Nanobody substitutions against an Erwinia tracheiphila phage protein

The target is a phage protein from Erwinia tracheiphila, or possibly one domain of it. The binding site spans strands near its N-terminus and a helix near its C-terminus.

Target sequence: MPAKLLMKEILQVTPDSKAELVIWEVDPAVKTSNHKYKYRLAYIVSNTCVVRYDNEAGKGDHKHIGDTEVKTIFTTVQQLLKDFWTDVKIFQR

The binder is a 122-residue nanobody, numbered sequentially along its chain rather than by an antibody scheme.

Starting sequence: QVQLVESGGGSVQPGGSLRLSCVVSGYTITDMYVGWFRQVPGKGLEWVSGILGMIDLTYYADSVKGRFTISQDNAKNTVYLQMNSLKPEDTAMYYCAAHVLVLPLYRYGQYWGKGTQVTVSS

Predicted complex (target, then binder):
């Protein structure tokens, strides 16, 4: 099935932190997410991933904040990115 | 197509203030990560500050934290660097750079301005 790449970026946020952002539009939809997007967003500080949003591996839409895994609700790609960066802001301190 | 134009550099005495502007055309700053970098003669390029336009999230190098403030004005598509309590070691050519975070399909990497000189001396 064809997939459409919407975003694939590595953003160096500071010298010691980066974001890896991958978003695909897929057809058929990801079975566990009820929408047409497949994504992996990761914020990495000194080689440790501290925030991750993904819907891969059959778990549906979810996030990891440190050791905590939480289910999430997908609406739009724009809101997904906003939610990701909002959680990243928590680690700014 | 995307262009960044810095302004606001100049000469000031130690302890003084300057406000740098980075006017962006061709793309909205709300979909960008915009940063300030500086180059001091005899040293390499140094990251100073960055702002994620989507949520107004700001970052600072330790050397400027508490003295510099990065901000954005979405109506003017402009990013500012307010530099207070300037020191001689802040003397450098200052560049803004931007990285696009939201597609269209084609990604064009990072964009740079031509720079604006800041000189802090007695």
């Amino acid at each position: 099935m064809p997939a459409k790449l919407l975003m694939k970026e590595i953003l160096q946020v500071t010298p010691d932190s980066k974001a890896e952002l991958v978003i695909w539009e897929v057809d058929p939809a990801v079975k566990t997410s009820n929408h047409k997007y497949k994504y992996r967003l990761a914020y990495i500080v000194s080689n440790t991933c501290v925030v991750r949003y993904d819907n891969e591996a059959g778990k549906g839409d979810h996030k990891h904040i440190g050791d905590t895994e939480v289910k999430t609700i997908f609406t739009t790609v724009q809101q997904l990115l906003k939610d990701f960066w909002t959680d990243v802001k928590i680690f700014q301190r | 197509q995307v262009q960044l134009v810095e302004s606001g550099g100049g000469s000031v005495q130690p302890g003084g203030s300057l406000r740098l502007s980075c006017v962006v055309s061709g793309y909205t700053i709300t979909d960008m990560y915009v940063g300030w970098f500086r180059q001091v003669p005899g040293k390499g390029l140094e990251w100073v500050s960055g702002i994620l336009g989507m949520i107004d999230l700001t970052y600072y190098a330790d050397s400027v934290k508490g003295r510099f403030t990065i901000s954005q004005d979405n109506a003017k598509n402009t990013v500012y660097l307010q530099m207070n309590s300037l020191k001689p070691e802040d003397t450098a050519m200052y560049y803004c750079a931007a990285h696009v975070l939201v597609l269209p399909l084609y990604r064009y990497g990072q964009y740079w301005g031509k720079g604006t000189q800041v000189t802090v001396s007695s």

All structures and binding effects here are computed, not measured. Substitutions are always in the binder, and each variant is built on and compared with the template, the best design so far.

Binder Met54, in CDR2, rests on Leu81 and Lys82 of the target helix. What does Met54Val do? Computed binding goes down. Valine keeps only target Lys82, while binder Val102 picks up target Gln78. The shorter side chain probably cannot reach the leucine.

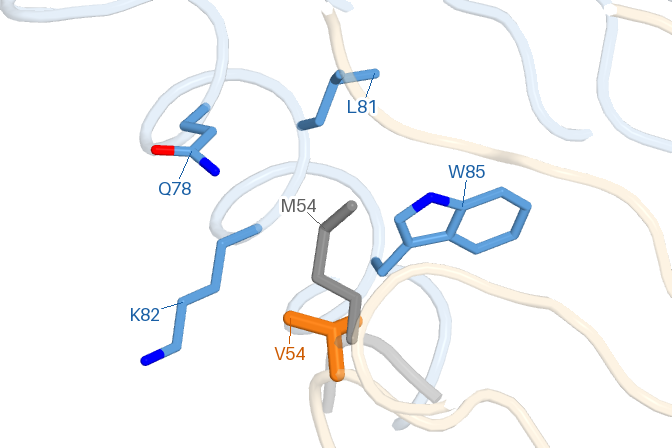
Met54Val beside target Leu81 and Lys82, with the old side chain gray, the new one orange and target residues blue. The close-ups each come from a single predicted structure, whose polar contacts are dashed; the discussion ignores those that don't recur across predictions.

Binder Tyr33, in CDR1, lies against target Leu11 and Val13 and hydrogen-bonds to the Val13 backbone. How does Tyr33His/Met54Leu fare, changing both this strand contact and the helix contact? Predicted binding is sharply reduced, and the complex cannot be modelled with confidence. Histidine may be too short for the tyrosine's role, but either substitution could be responsible.

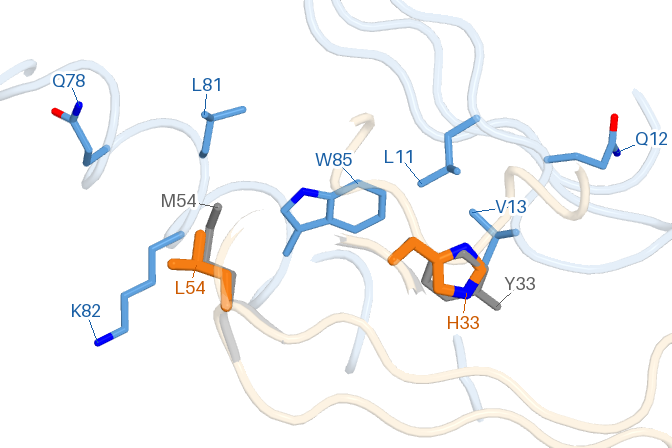
Tyr33His/Met54Leu on the template's pose, near target Leu11, Val13, Leu81 and Lys82.

Binder Leu57, in CDR2, leans on target Lys89. What follows from Tyr33Gly/Leu57Pro, which also removes the ring from the strand? The pair is predicted to weaken binding greatly, leaving no reliable pose. Glycine has no side chain to pack, and proline may distort CDR2.

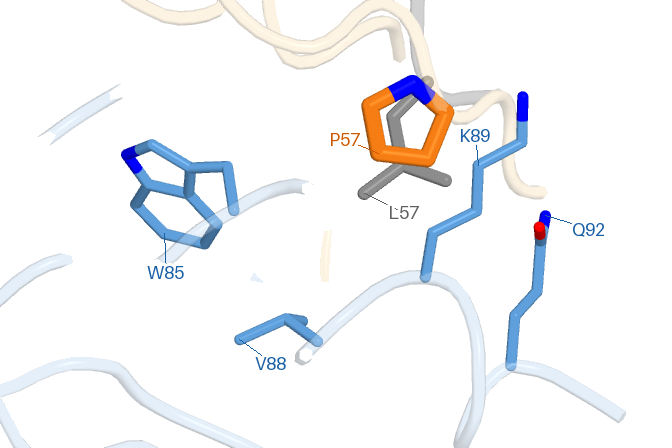
Leu57Pro on the template's pose, near target Val88, Lys89 and Gln92.

Binder Leu52, also in CDR2, sits against target Trp85. What if Leu52Arg/Leu57Glu puts charges there and beside target Lys89? Computed binding goes far down, and the binder's placement becomes uncertain. Glutamate might suit a nearby lysine, so burying arginine is a plausible cost, though the two are not tested apart.

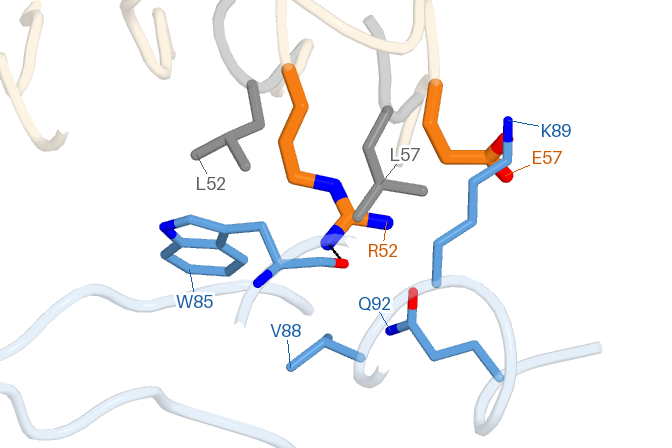
Leu52Arg/Leu57Glu near target Trp85 and Lys89.

Binder Ile55 touches target Lys82 and shares Trp85 with binder Leu52. What is the effect of Leu52His/Ile55Leu? Predicted binding is greatly reduced, with no dependable model of the complex. Changing polarity and branching together may spoil the fit around the tryptophan.

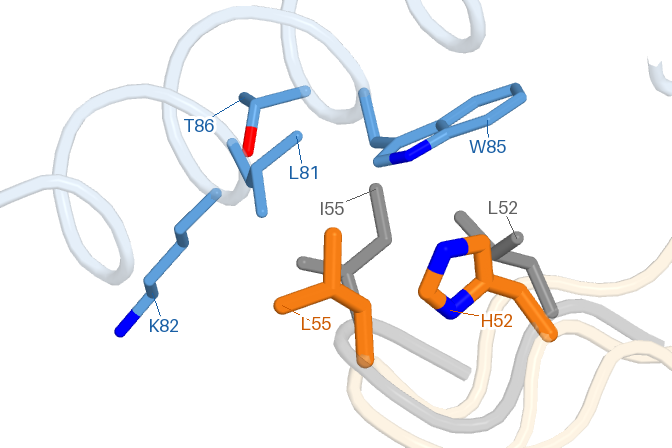
Leu52His/Ile55Leu near target Lys82 and Trp85.

Binder Leu103, in CDR3, contacts target Leu6 and Met7. What comes of Tyr33Trp/Leu103Trp, which enlarges both it and the ring on target Leu11 and Val13? Computed binding goes down. Trp103 meets target Leu6 and Val77, but Trp33 only grazes target Gln12 and Val13, without the hydrogen bond. Binder His99 loses its hydrogen bond to target Glu9, and binder Leu101 leaves target Leu11. The added bulk may hold the binder off the strand.

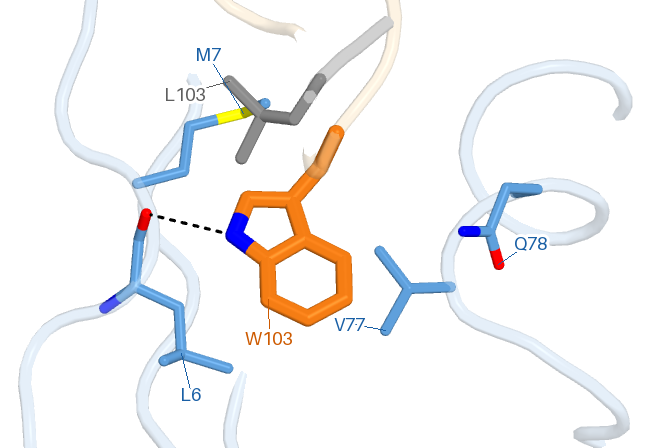
Leu103Trp near target Leu6, Met7 and Val77, with the template laid onto the variant's pose.

How does Tyr33Val do, replacing the ring on target Leu11 and Val13 with a small hydrophobic group? It is predicted to weaken binding. Valine makes no lasting contact and the pose shifts. Binder Trp47 leaves target Thr14 and Pro15, and binder Leu57 leaves target Lys89, although binder Asp31 gains a salt bridge to target Lys82. The tyrosine appears to help set the binder's orientation.

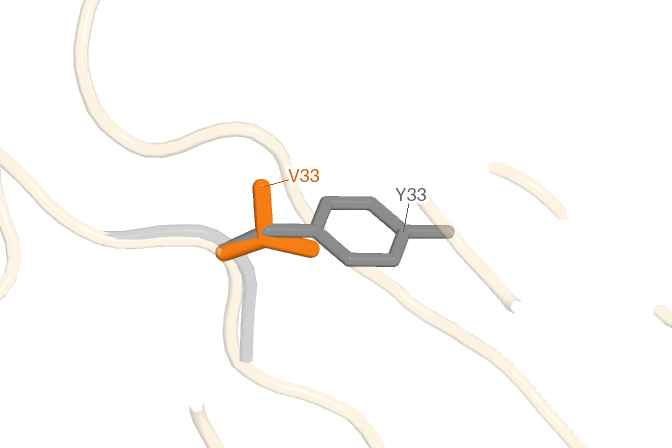
Tyr33Val with the template laid onto the variant's pose and no target residue near enough to draw.

Binder Thr58 makes a backbone hydrogen bond to target Gln92. What happens with Tyr33Phe/Thr58Gln, which also removes the hydroxyl beside target Val13? Predicted binding is reduced. Gln58 keeps its bond, and Phe33 still covers target Leu11 and Val13, but its hydrogen bond is gone and binder Leu101 slips off Leu11. The missing hydroxyl is the likelier cause, though Gln58 may contribute.

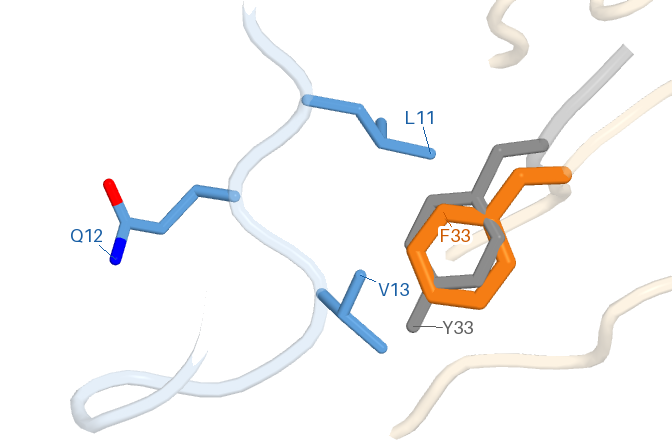
Tyr33Phe beside target Leu11, Gln12 and Val13.

Binder Leu101, in CDR3, also covers target Leu11. What does Leu101Gly do? Computed binding goes down steeply, and no trustworthy pose emerges. Glycine probably both uncovers a hydrophobic patch and loosens the loop.

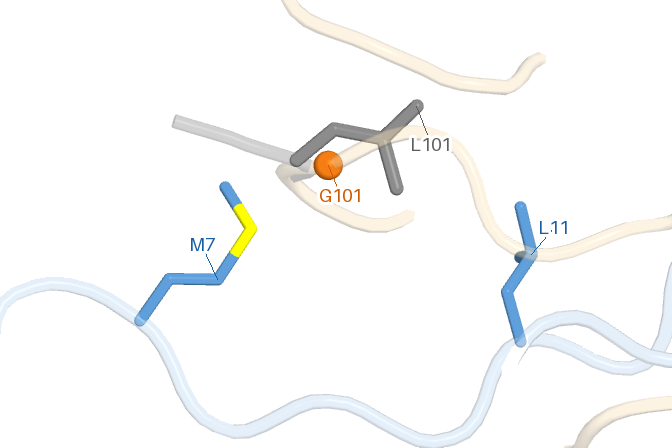
Leu101Gly on the template's pose, near target Met7 and Leu11.

Binder Arg107 only brushes target Glu9, while binder Leu52 rests on target Trp85. How does Leu52Gly/Arg107Tyr compare? Predicted binding is much reduced, and the binder has no clear placement. Losing the leucine seems the greater change, since the arginine contributes so little contact.

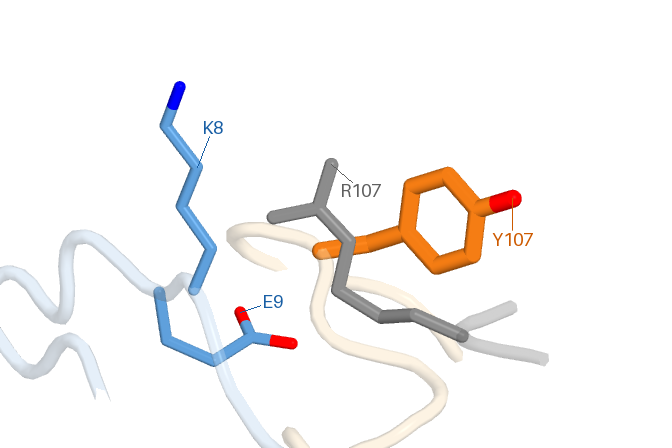
Arg107Tyr on the template's pose, near target Lys8 and Glu9.

Binder Pro104 has no lasting target contact, whereas binder Ile55 meets target Lys82 and Trp85. What results from Ile55Val/Pro104Ser? The pair is predicted to strengthen binding greatly and becomes the template. Val55 keeps target Trp85 and adds a backbone hydrogen bond to Lys89. Binder Leu57 reaches target Val88, and binder Tyr59 hydrogen-bonds to target Tyr43. Ser104 makes no steady contact. Valine may seat CDR2 better, or serine may relax CDR3; their shares are unknown.

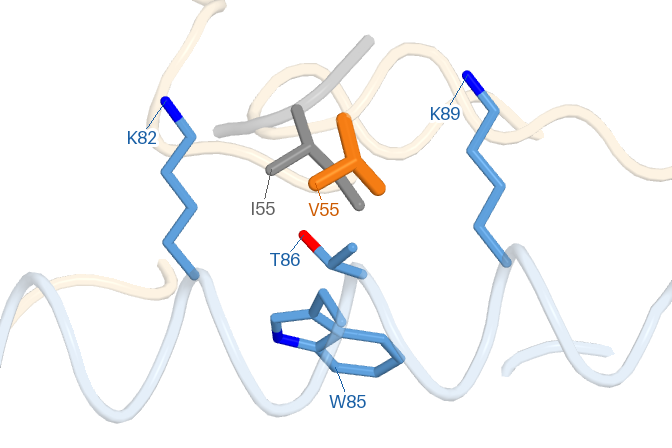
Ile55Val beside target Lys82, Trp85 and Lys89.

With binder Val55 now on target Trp85 and bonded to Lys89, what does Val55Met do? Computed binding goes down sharply. Methionine lies on target Thr86 and Lys89 without the backbone bond. Binder Met54 trades target Leu81 for Trp85, and the new contacts with target Val88 and Tyr43 vanish. A long side chain here seems to displace CDR2.

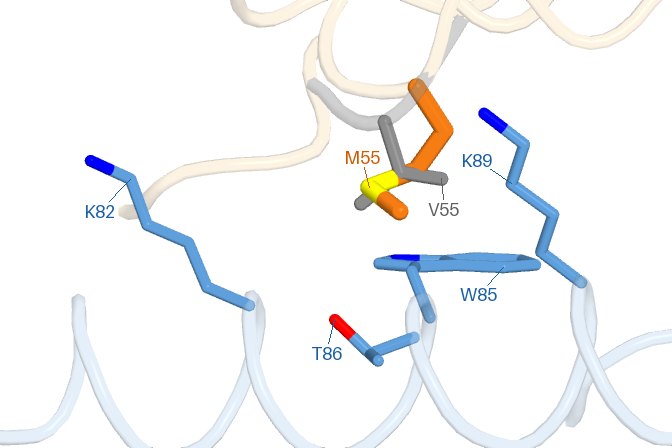
Val55Met beside target Trp85, Thr86 and Lys89.

Binder Leu52 still contacts target Trp85, and binder Met54 target Leu81 and Lys82. What about Leu52Thr/Met54Ile? Predicted binding is greatly reduced. Yet those contacts persist, and binder Ile54 and Leu101 both gain target Trp85. The contacts do not explain the loss; the two beta-branched residues may simply fit less well.

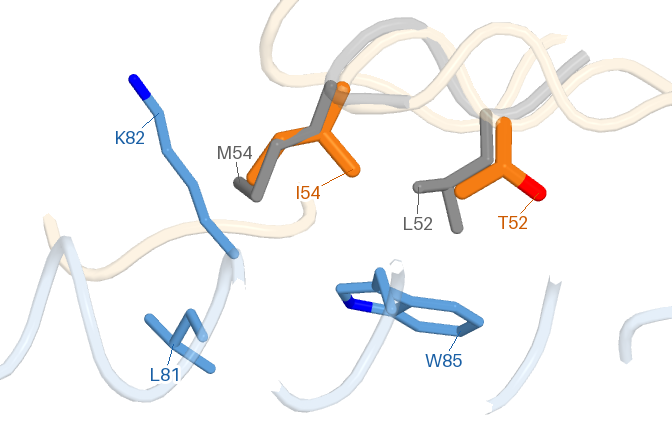
Leu52Thr/Met54Ile beside target Leu81, Lys82 and Trp85.

In this template binder Arg107 has no steady contact, and binder Tyr108 just skims target Glu9. What does Arg107Tyr/Tyr108Lys change? Predicted binding is essentially unchanged, and the template stays. Tyr107 remains unengaged and Lys108 forms no salt bridge, with some contacts rearranging elsewhere. This tolerance points to Leu52Gly as the likelier problem in the earlier pairing with Arg107Tyr.

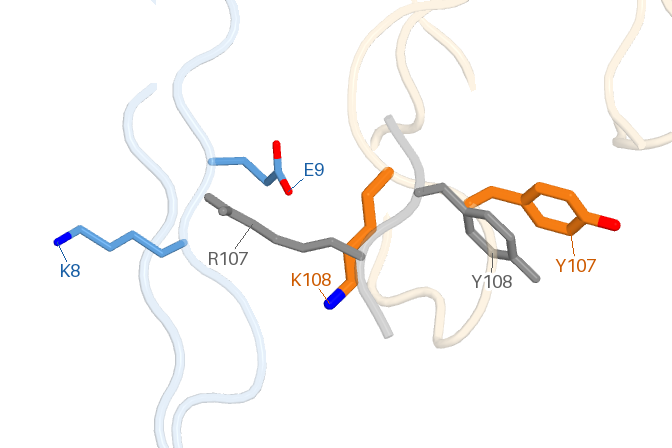
Arg107Tyr/Tyr108Lys near target Lys8 and Glu9.

Binder Asp56 lightly touches target Lys89, as binder Val102 does target Met7, Gln78 and Leu81. How does Asp56Val/Val102Ile fare? Computed binding goes down. Ile102 settles on target Gln78, but Val56 has no lasting contact. Binder Met54 loses target Leu81, and binder Tyr59 its bond to target Tyr43. The aspartate may have supported the loop's shape, or isoleucine may nudge the helix away.

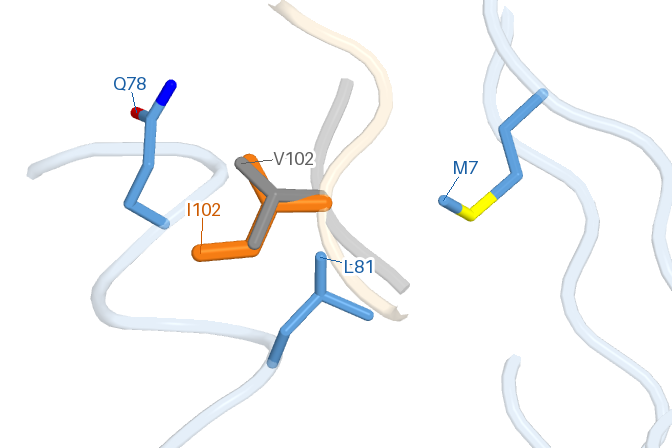
Val102Ile beside target Met7, Gln78 and Leu81.

Binder Leu103 now lies against target Leu6, Met7 and Val77, and binder Met54 against target Leu81 and Lys82. What follows from Met54Leu/Leu103Pro? It is predicted to weaken binding. Pro103 retains only target Met7 and Leu54 only target Lys82, and the contacts with target Val88 and Tyr43 disappear. Leucine, like valine before it, misses target Leu81, though proline may also strain CDR3.

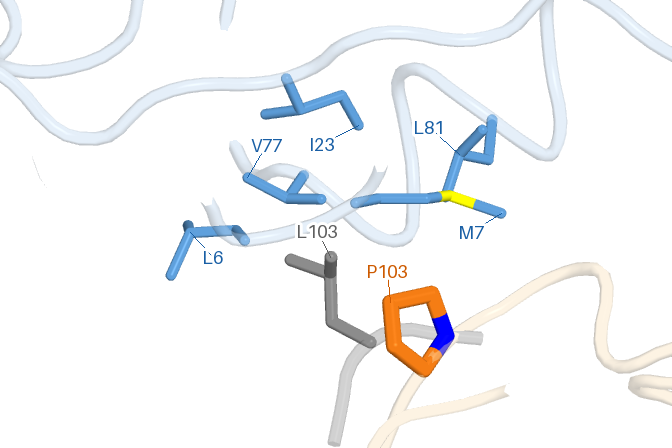
Leu103Pro near target Leu6, Met7 and Val77.

Binder Gly53 makes no steady contact, unlike binder Leu103 on target Leu6, Met7 and Val77. What is the effect of Gly53Leu/Leu103Ala? Predicted binding is improved, making this the template. Neither new residue holds a target contact, so packing does not account for the gain. Loop shape may be involved, and the pair can evidently do without a large side chain at 103.

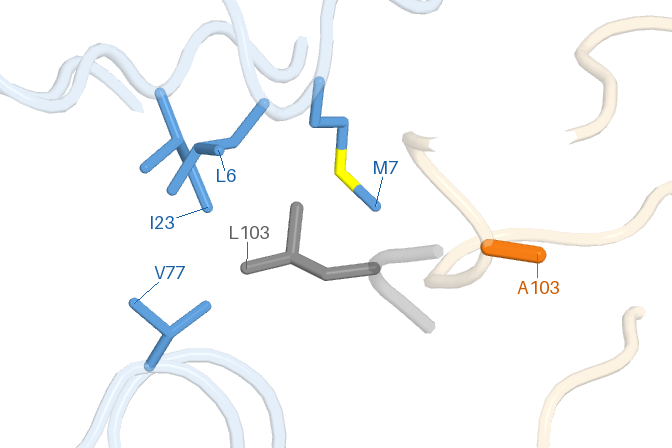
Leu103Ala near target Leu6, Met7 and Val77.

Binder Leu57 now nestles among target Val88, Lys89 and Gln92. What does Leu57Phe do? Computed binding goes far down. The ring keeps target Lys89 and Gln92 but misses Val88. Binder Met54 loses target Leu81, and the hydrogen bond to target Tyr43 breaks. The rigid ring may be too bulky for CDR2 to stay seated.

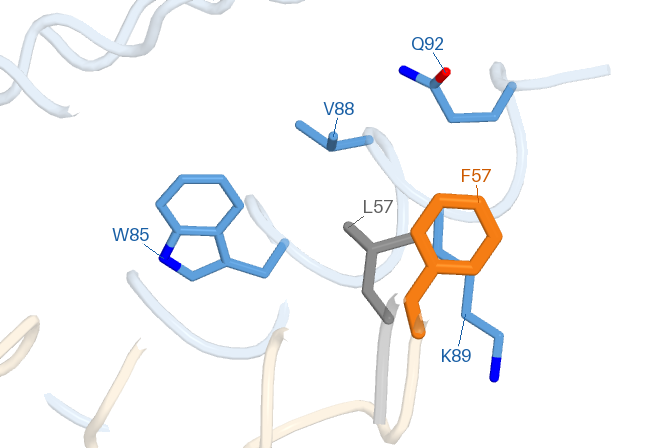
Leu57Phe beside target Val88, Lys89 and Gln92.

And Leu57Asp, at that same spot among target Val88, Lys89 and Gln92? Computed binding goes up, and this variant becomes the template. Asp57 touches only target Lys89, and the Tyr43 bond is lost here too, so that bond seems dispensable. Binder Asp56 gains a backbone hydrogen bond to target Lys89, binder Leu101 reaches target Met7, and binder Arg107 bonds to the backbone of target Lys8. A small acid may suit the lysine's surroundings, although no salt bridge to it is modelled.

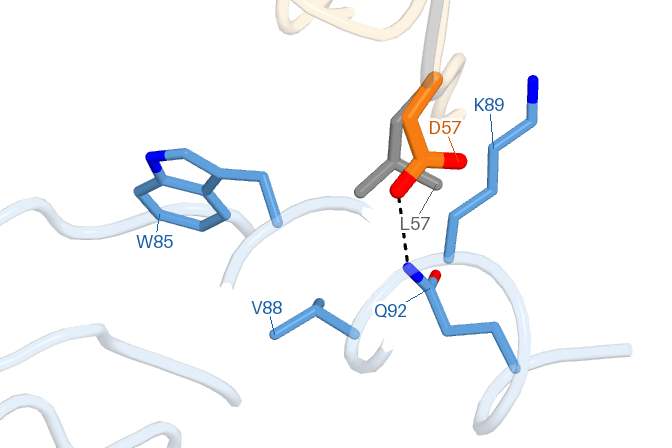
Leu57Asp beside target Val88, Lys89 and Gln92.

This is the best design overall, carrying Gly53Leu/Ile55Val/Leu57Asp/Leu103Ala/Pro104Ser. Its interface is modelled with confidence, and its predicted binding is far stronger than at the start.

Final sequence: QVQLVESGGGSVQPGGSLRLSCVVSGYTITDMYVGWFRQVPGKGLEWVSGILLMVDDTYYADSVKGRFTISQDNAKNTVYLQMNSLKPEDTAMYYCAAHVLVASLYRYGQYWGKGTQVTVSS

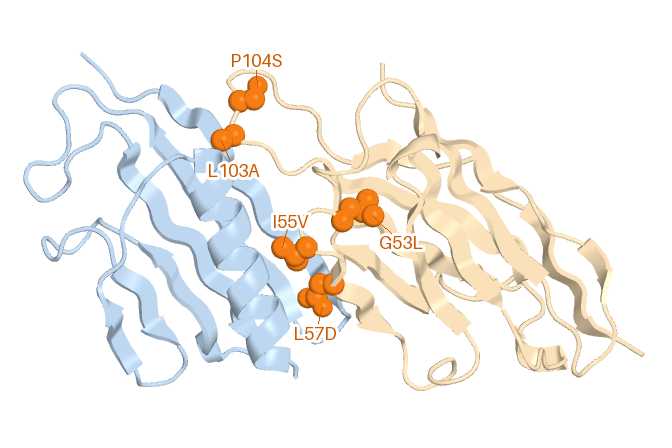
The final complex, with the target pale blue, the binder pale orange and side chains that differ from the start as orange spheres.

Along the target's strand, the predictions favor binder Tyr33, with its ring on target Leu11 and Val13 and a hydrogen bond to the backbone, and hydrophobic binder Leu101 beside it. In the final model, binder His99 and Arg107 engage target Glu9, and binder Ser104 pairs backbone to backbone with target Leu6. Binder Leu105 rests on target Lys4 and Leu6, while binder Trp47 and Tyr59 cover target Thr14.

On the helix, they favor binder Leu52 and compact Val55 against target Trp85, flexible binder Met54 reaching target Leu81 and Lys82, and small, acidic binder Asp57 beside target Lys89. Binder Leu53, Ala103 and Ser104 are favored only as parts of pairs. The predictions argue against replacing binder Tyr33, stripping the side chain from 101, shortening 54, or adding bulk at 55 or 57. Small or polar residues at 52 also look unfavorable, though each is seen only alongside another substitution.